Target, an ANTAR domain-containing protein from Actinomycetospora (possibly a single domain of it): MSDTAAGQVLPPHAITSATGILMERYDCTEDDATEVLIDWSLRTGVGLTDVVAWLIKDARSVPAGS

Starting antibody Fv: VH: EVQLQQSGAELVKPGASVKLSCKASGYTFTDYIMYWVKQRPGQGPEWIGEIDPETGDTKFNEKFKSKATLTVDKSSSTAYIQLSSLTSEDSAVYYCSSTLQGVIPGELLEYWGQGTTLTVSS VL: DVVMTQTPKFLLVSAGDRVTITCKASQSILVALAWYQQKPGQSPKLLIYYAIFRYTGVPDRFTGSGYGTDFTFTISAVQAEDLAVYFCQQERYLPYTFGGGTKLEIK

Co-folded model of the target and the binder:
Amino acid sequence: MSDTAAGQVLPPHAITSATGILMERYDCTEDDATEVLIDWSLRTGVGLTDVVAWLIKDARSVPAGS
Amino acid sequence: EVQLQQSGAELVKPGASVKLSCKASGYTFTDYIMYWVKQRPGQGPEWIGEIDPETGDTKFNEKFKSKATLTVDKSSSTAYIQLSSLTSEDSAVYYCSSTLQGVIPGELLEYWGQGTTLTVSS
Amino acid sequence: DVVMTQTPKFLLVSAGDRVTITCKASQSILVALAWYQQKPGQSPKLLIYYAIFRYTGVPDRFTGSGYGTDFTFTISAVQAEDLAVYFCQQERYLPYTFGGGTKLEIK
């Protein structure tokens, strides 16, 4: 009953944006990119939402095609 | 400015023990893990282990678990590595290193001390 | 332990050349790879983390790439000041093992 609002579930577009960035940067699959996000969250102790937010912010501060 | 200042070179005899120090400044010592690295000439570095200065908890490369003891002194912001039962294989430069923990990046060897040269004469 | 095989062990190049150094992990480390520069008589300096991110102040001629087991470090146009030994390090599995190093000399 609380599985959508109370969990650590990110908005679908944020997750898709983050995996897309990782797929492009690392030339890896979407499953690989998801594993990277989860690994970063586990290694840092930072929630997945914050990892995704950081990655999206980082991508916006780097010129496209760099 | 973050600085890690290590103790001076040591010349010791086989079978002895030595304690090397690493004094941290420019950041909150107890907030960040302290790492130790061994580097022999012409070889890649070896990760020895780490200590959490707040709790004293350690993790080790199993290769060094019986060789090295890691401690800290919170009041002086100083980390120590004690190396026991020294042999010529322990002759190396020993580095301390620390990294900021945060959202991103994770654990890295971001700041490095200048290194302490240990020579074990045979 | 994860074995990091770094190649080549030695490079002699001219200023302006492109340098490529590789590290291969004995098992997948995802992207948990860092690159360090160690100039003669100095401690190592972090250049690249998470395989591709440049550390603060690192010039953009230094780049990294790779995923899984195969990683590449590139200097796009080598300068005389780049004379150093370069190391990779994996940080996914304890102990965090290093590559054997690549000595770069500029003629």

The site is mostly helical, with aromatic residues (Tyr26, Trp40, Trp54), acidic ones (Asp32, Glu35, Asp39, Asp58) and the basic Arg25 and Arg43. Below, antibody residues are marked HC for heavy chain or LC for light chain and numbered sequentially along each chain. Unmarked residues belong to the target.

The light chain makes most of the starting contacts. Its CDR-L1 lies against Tyr26 and the stretch from Glu35 to Trp40, CDR-L2 covers the aromatic residues, and CDR-L3 forms salt bridges with Glu35 and Arg43. From the heavy chain, HC Ile104 in CDR-H3 rests on Trp54.

All structures here are computed, and the effect of each substitution is inferred from how a model rates the interface, with nothing measured. Each variant is built on and compared with the baseline, the best design up to that point.

What does LC Val31Thr/Arg92Tyr do to the starting design?

Prediction: The pair is expected to help, and it becomes the baseline. In CDR-L1, LC Val31 packs against Tyr26, Val36 and Trp40. Threonine has nearly the same shape but carries a hydroxyl, and it keeps the packing on Tyr26 and Val36 while hydrogen bonding to Trp40. In CDR-L3, LC Tyr92 gives up the arginine's salt bridge with Glu35 and lies against Asp39. The new hydrogen bond is a plausible benefit, but either substitution could account for the gain.

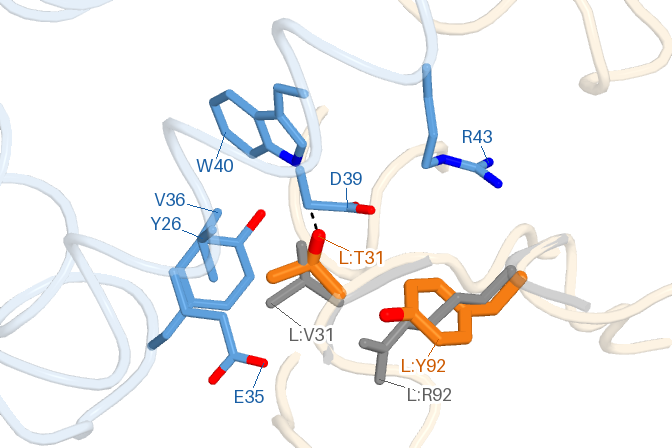
LC Val31Thr/Arg92Tyr near Tyr26, Glu35, Val36, Asp39 and Trp40, with old side chains in gray, new ones in orange and target residues in blue. Only one of the repeated predictions is pictured each time, with dashes for its possible hydrogen bonds; a bond that most other predictions lack is treated as absent in the text.

How does a larger hydrophobic residue fare in CDR-L1, with LC Leu30Phe?

Prediction: It ranks lower. LC Leu30 rests against Glu35 and Asp39, a reminder that even acidic side chains offer carbon atoms to pack on. Phenylalanine makes no consistent contact with the target, perhaps because a rigid, flat ring cannot settle where the branched leucine does.

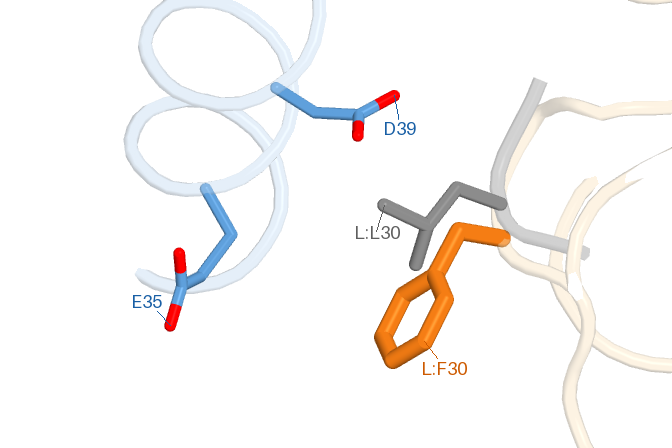
LC Leu30Phe with the target's Glu35 and Asp39.

What happens when LC Phe53Lys puts a positive charge in CDR-L2?

Prediction: This is expected to hurt badly. LC Phe53 packs against Trp40, Trp54 and Asp58, and with lysine the model cannot place the antibody with confidence. Lysine could in principle pair with Asp58, but that prospect appears to be a poor trade for a ring that fits against the tryptophans.

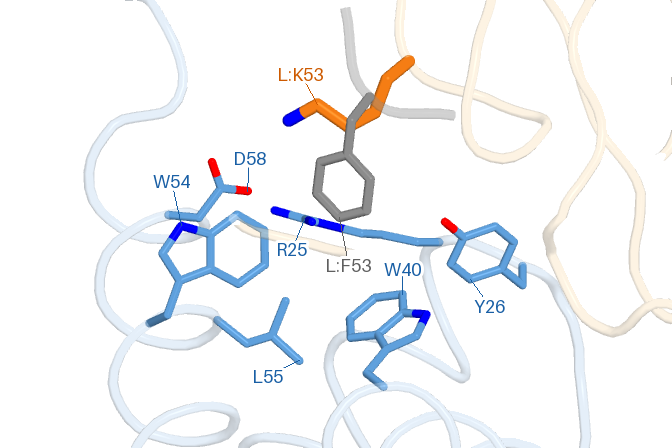
LC Phe53Lys among target residues including Trp40, Trp54 and Asp58.

What about HC Gly102Tyr/Pro105Val, both in CDR-H3?

Prediction: The ranking is essentially unchanged, so the baseline stays. HC Gly102 only grazes Thr44 and Val46, and the much larger tyrosine still just brushes Thr44. HC Pro105 packs on Thr44, whereas valine packs on Trp54 and makes a backbone hydrogen bond to it. Meanwhile HC Val103 loses its hold on Trp54, so the loop seems to exchange contacts without a net gain.

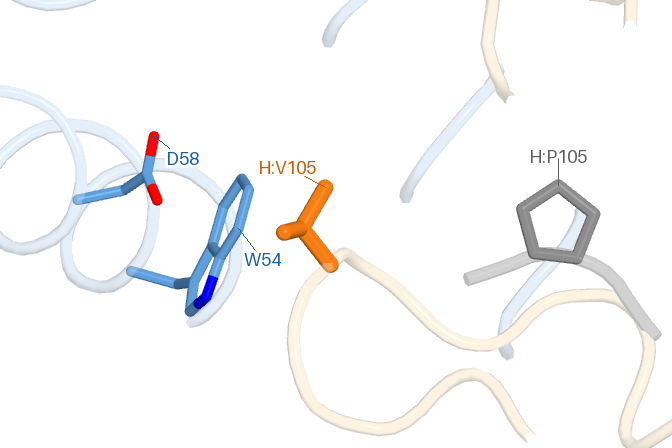
HC Pro105Val near Trp54 and Asp58, with the old binder laid onto the new pose.

Where does the light chain end up with LC Leu30Asn/Tyr49Thr/Tyr92Asn?

Prediction: The variant ranks far lower, and no reliable pose emerges. In the baseline, LC Leu30 and LC Tyr92 both pack on Asp39, while the framework residue LC Tyr49 lightly touches Trp54. Short polar replacements probably remove useful packing surface, though the loss cannot be assigned to any one of them.

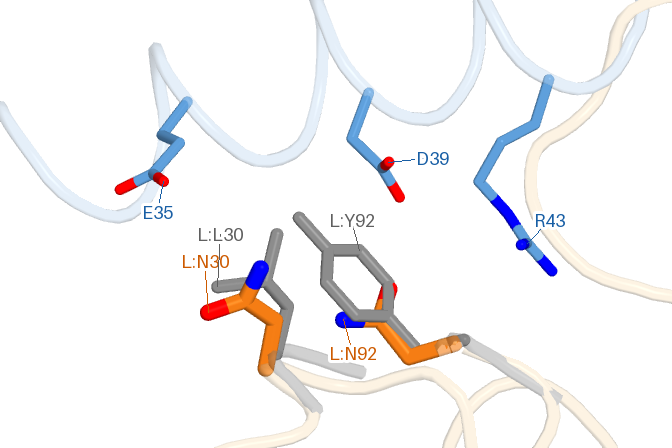
LC Leu30Asn/Tyr92Asn near Glu35, Asp39 and Arg43, with the variant laid onto the earlier design's pose.

What comes of combining HC Gly102Met with LC Phe53Gln/Glu91Thr?

Prediction: Together they are expected to hurt. HC Met102 hardly reaches Thr44, and LC Thr91 in CDR-L3 keeps the backbone hydrogen bond that glutamate makes to Arg43. The clearest difference is at LC Gln53, which leaves Trp40 and Trp54 and only skims Arg25, Tyr26 and Asp58. Given the lysine result, the missing ring is the likeliest cause, although this variant does not isolate it.

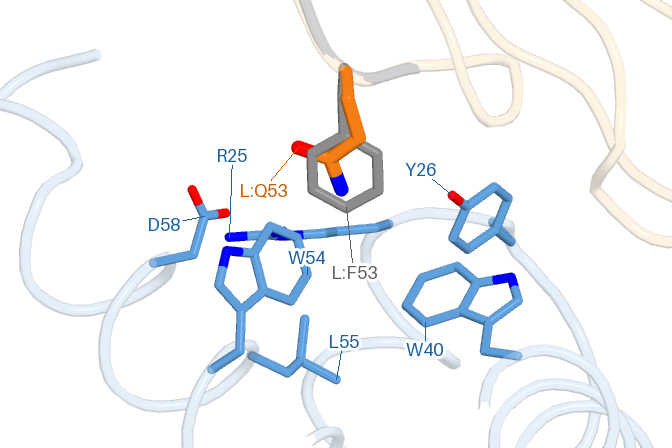
LC Phe53Gln with Arg25, Tyr26, Trp40, Trp54 and Asp58.

How does CDR-L1 respond to the added bulk of LC Thr31Trp?

Prediction: The design ranks lower. Tryptophan packs on Tyr26, Val36, Asp39, Trp40 and Arg43, and both it and LC Tyr92 now hydrogen bond to Asp39. However, the threonine's hydrogen bond to Trp40 is gone, and LC Leu30 loses its packing on Asp39. The big ring may crowd its neighbors, and touching more of the target does not necessarily mean fitting it better.

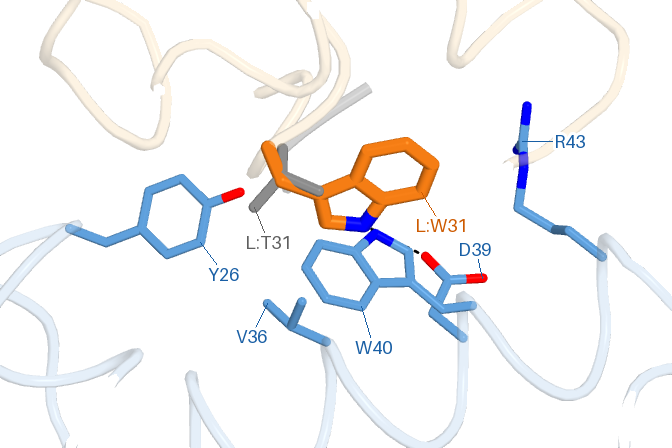
LC Thr31Trp with Tyr26, Val36, Asp39, Trp40 and Arg43.

What is the effect of LC Ile52His/Phe53Lys/Tyr92Ser?

Prediction: The ranking falls steeply, and the model finds no convincing arrangement for the complex. The variant replaces LC Ile52, which packs on Arg25 and Tyr26 from CDR-L2, along with the rings of LC Phe53 against the tryptophans and LC Tyr92 against Asp39. Since LC Phe53Lys alone causes a similar drop, we learn little about the histidine or serine.

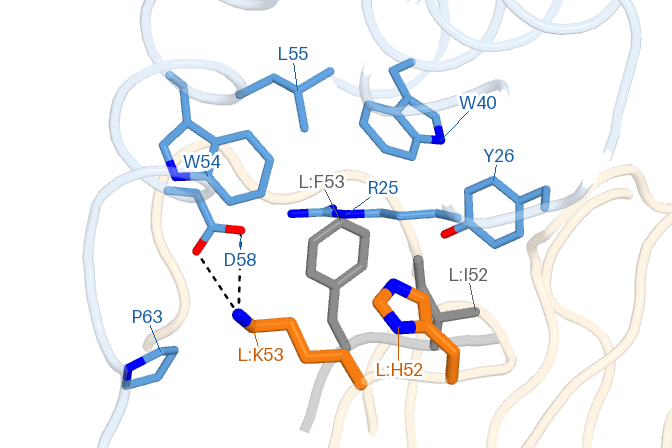
LC Ile52His/Phe53Lys near Arg25, Tyr26, Trp40, Trp54 and Asp58.

How do HC Ile104Leu/Leu108Arg and LC Tyr96Phe work together?

Prediction: This set ranks higher and is carried forward as the baseline. HC Leu104 packs on Trp54 just as isoleucine does. Neither HC position 108 in CDR-H3 nor LC position 96 in CDR-L3 contacts the target consistently, before or after. Elsewhere, HC Pro105 replaces HC Val103 against Trp54, and LC Tyr50 in CDR-L2 gains packing on Arg43. The loops may be settling differently, but the contacts do not reveal which substitution is responsible.

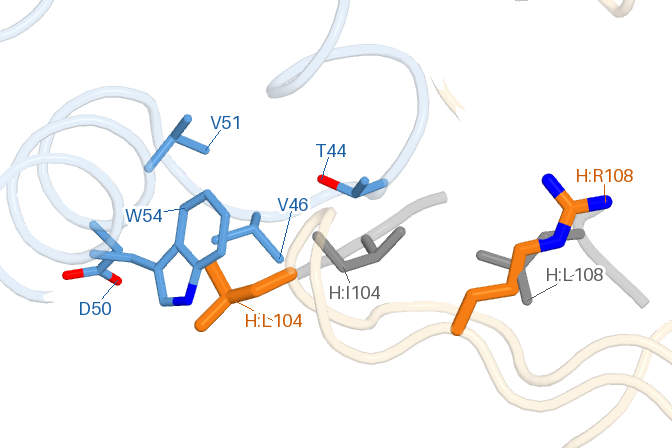
HC Ile104Leu/Leu108Arg with target residues including Thr44, Val46, Val51 and Trp54.

What does reshaping CDR-H3 with HC Val103Met/Leu104Phe/Gly106Asp do?

Prediction: It is expected to make no real difference, and the baseline is kept. HC Met103 packs on Asp3 and Val46, where valine makes only glancing contact with Thr44 and Val46. HC Phe104 stays on Trp54, and HC Gln101 and HC Pro105 pick up Thr44. HC Asp106 presses closer to Trp54 than glycine does, but brings a negative charge near Asp58. That repulsion may cancel the extra packing.

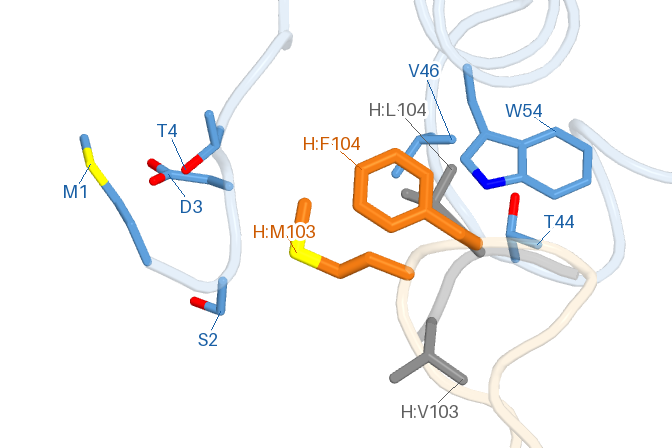
HC Val103Met/Leu104Phe near Asp3, Thr44, Val46 and Trp54.

What if LC Thr31Ser/Ile52Val trims a methyl group from each position?

Prediction: The pair is expected to hurt a great deal. LC Val52 still packs on Arg25 and Tyr26, and HC Leu104 gains Val51. LC Ser31, however, keeps only Tyr26, losing both the packing on Val36 and the hydrogen bond to Trp40. This points toward the serine, without clearing the valine. Threonine's methyl may both fill space and hold the hydroxyl in position.

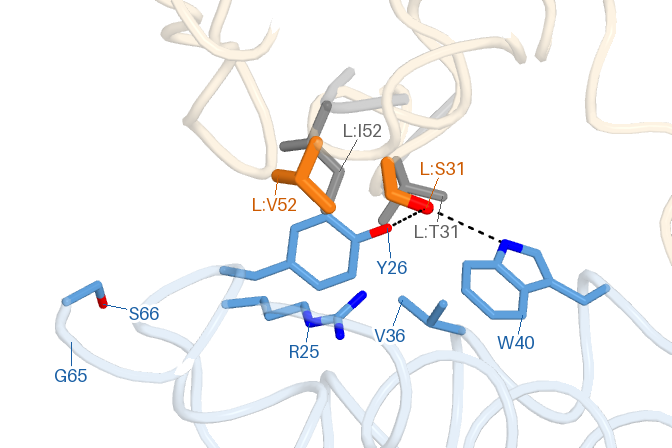
LC Thr31Ser/Ile52Val with Arg25, Tyr26, Val36 and Trp40.

How does a negative charge sit in CDR-L1, with LC Leu30Asp?

Prediction: It ranks much lower, leaving the model unsure where the antibody belongs. Aspartate removes the leucine's nonpolar surface and would put a carboxylate beside Glu35 and Asp39. Repulsion is a likely contributor. Neutral phenylalanine also ranks lower here, so shape probably matters as well as charge.

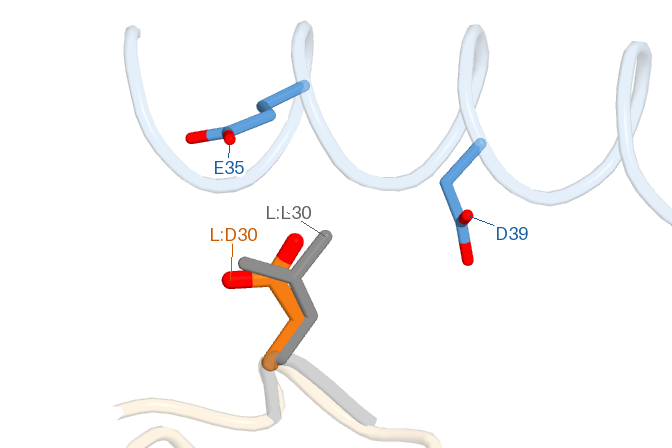
LC Leu30Asp beside Glu35 and Asp39, with the variant laid onto the earlier design's pose.

What follows from swapping one aromatic for another in LC Tyr92Trp?

Prediction: The variant drops far below the baseline. Tryptophan keeps the tyrosine's packing on Asp39 and adds Arg43, so the contacts do not explain the loss. The larger ring or the missing hydroxyl could be involved.

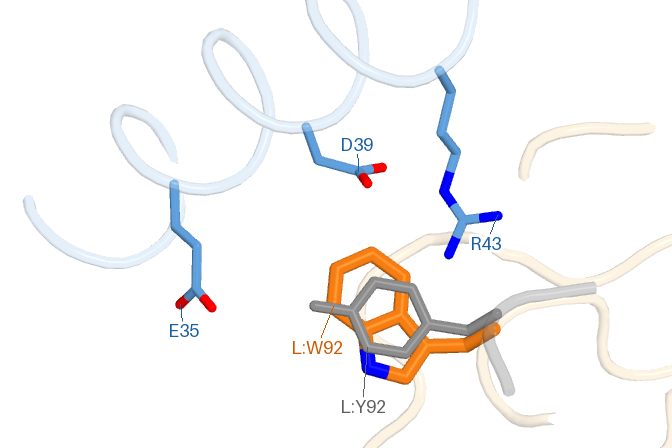
LC Tyr92Trp with Glu35, Asp39 and Arg43.

What does LC Glu91Thr do on its own?

Prediction: It is expected to help, and the variant becomes the baseline. LC Glu91 makes a backbone hydrogen bond to Arg43, while threonine scarcely touches that residue. LC Tyr92 now supplies a backbone hydrogen bond to Arg43, LC Tyr50 loses its packing there, and HC Leu104 gains Thr44 and Val51. The shorter, neutral side chain may let the interface settle more favorably. The same substitution appears in an earlier, lower-ranked variant, where its companions or the different baseline could have masked a benefit.

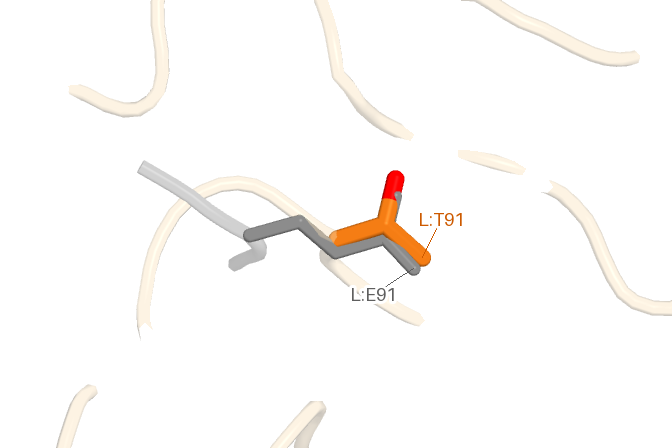
LC Glu91Thr, with no target residue close enough to be drawn.

What happens with an aliphatic side chain in CDR-L2, as in LC Phe53Ile?

Prediction: Isoleucine ranks far lower, with no dependable pose. In this baseline LC Phe53 packs on Trp40 and Trp54. Together with the lysine and glutamine variants, the result suggests that hydrophobicity is not enough and that the flat aromatic ring is what suits this spot.

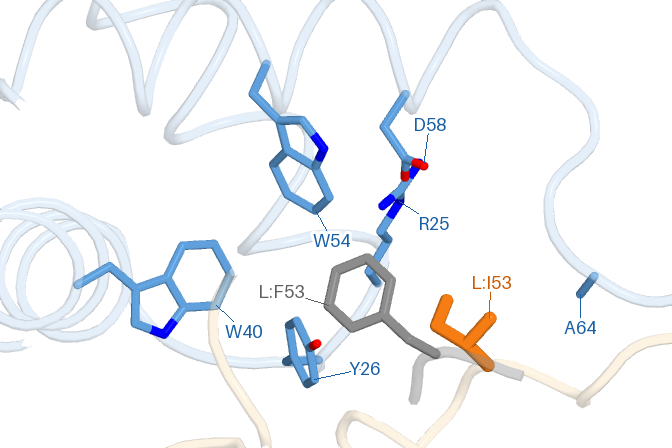
LC Phe53Ile near Tyr26, Trp40, Trp54 and Asp58.

The best design overall carries HC Ile104Leu/Leu108Arg and LC Val31Thr/Glu91Thr/Arg92Tyr/Tyr96Phe. It ranks far above the start, and its interface is predicted with confidence.

Final sequence: VH: EVQLQQSGAELVKPGASVKLSCKASGYTFTDYIMYWVKQRPGQGPEWIGEIDPETGDTKFNEKFKSKATLTVDKSSSTAYIQLSSLTSEDSAVYYCSSTLQGVLPGERLEYWGQGTTLTVSS VL: DVVMTQTPKFLLVSAGDRVTITCKASQSILTALAWYQQKPGQSPKLLIYYAIFRYTGVPDRFTGSGYGTDFTFTISAVQAEDLAVYFCQQTYYLPFTFGGGTKLEIK

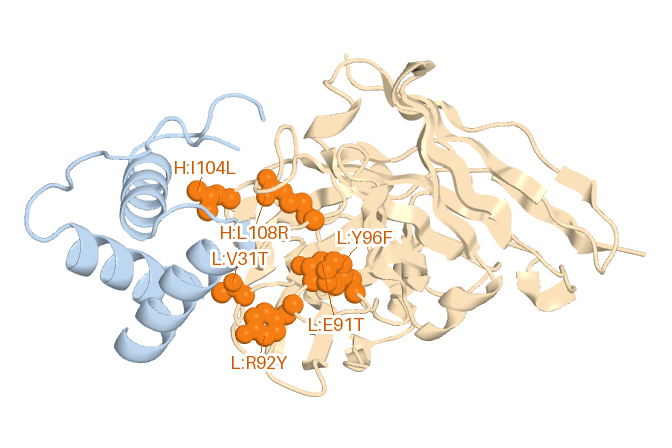
The final complex, with the target in pale blue, the binder in pale orange and side chains that differ from the start as orange spheres.

So what does this target want from a binder? The predictions favor close packing around its aromatic residues. LC Phe53 supplies a ring against Trp40 and Trp54, and HC Pro105 packs on the same pair. HC Leu104 offers a hydrophobic side chain to Thr44, Val46, Val51 and Trp54, in a loop that appears fairly tolerant of change. LC Ile52 covers Arg25 and Tyr26. LC Tyr50 packs on Trp40 and makes a backbone hydrogen bond to Tyr26, while the framework's LC Tyr67 lies over Tyr26, Cys28, Asp32 and Val36, though neither tyrosine was varied.

Along the helix from Glu35 to Arg43, the predictions favor neutral side chains of the right size. That means leucine at LC 30 against Glu35 and Asp39, threonine at LC 31 to pack on Tyr26 and Val36 and hydrogen bond to Trp40, a small threonine at LC 91, and tyrosine at LC 92 against Arg43. The starting salt bridges appear dispensable. The predictions argue against losing the ring at LC 53, enlarging LC 30, 31 or 92, or putting an acid beside Glu35 and Asp39, and, less certainly, against trimming LC Thr31 and LC Ile52.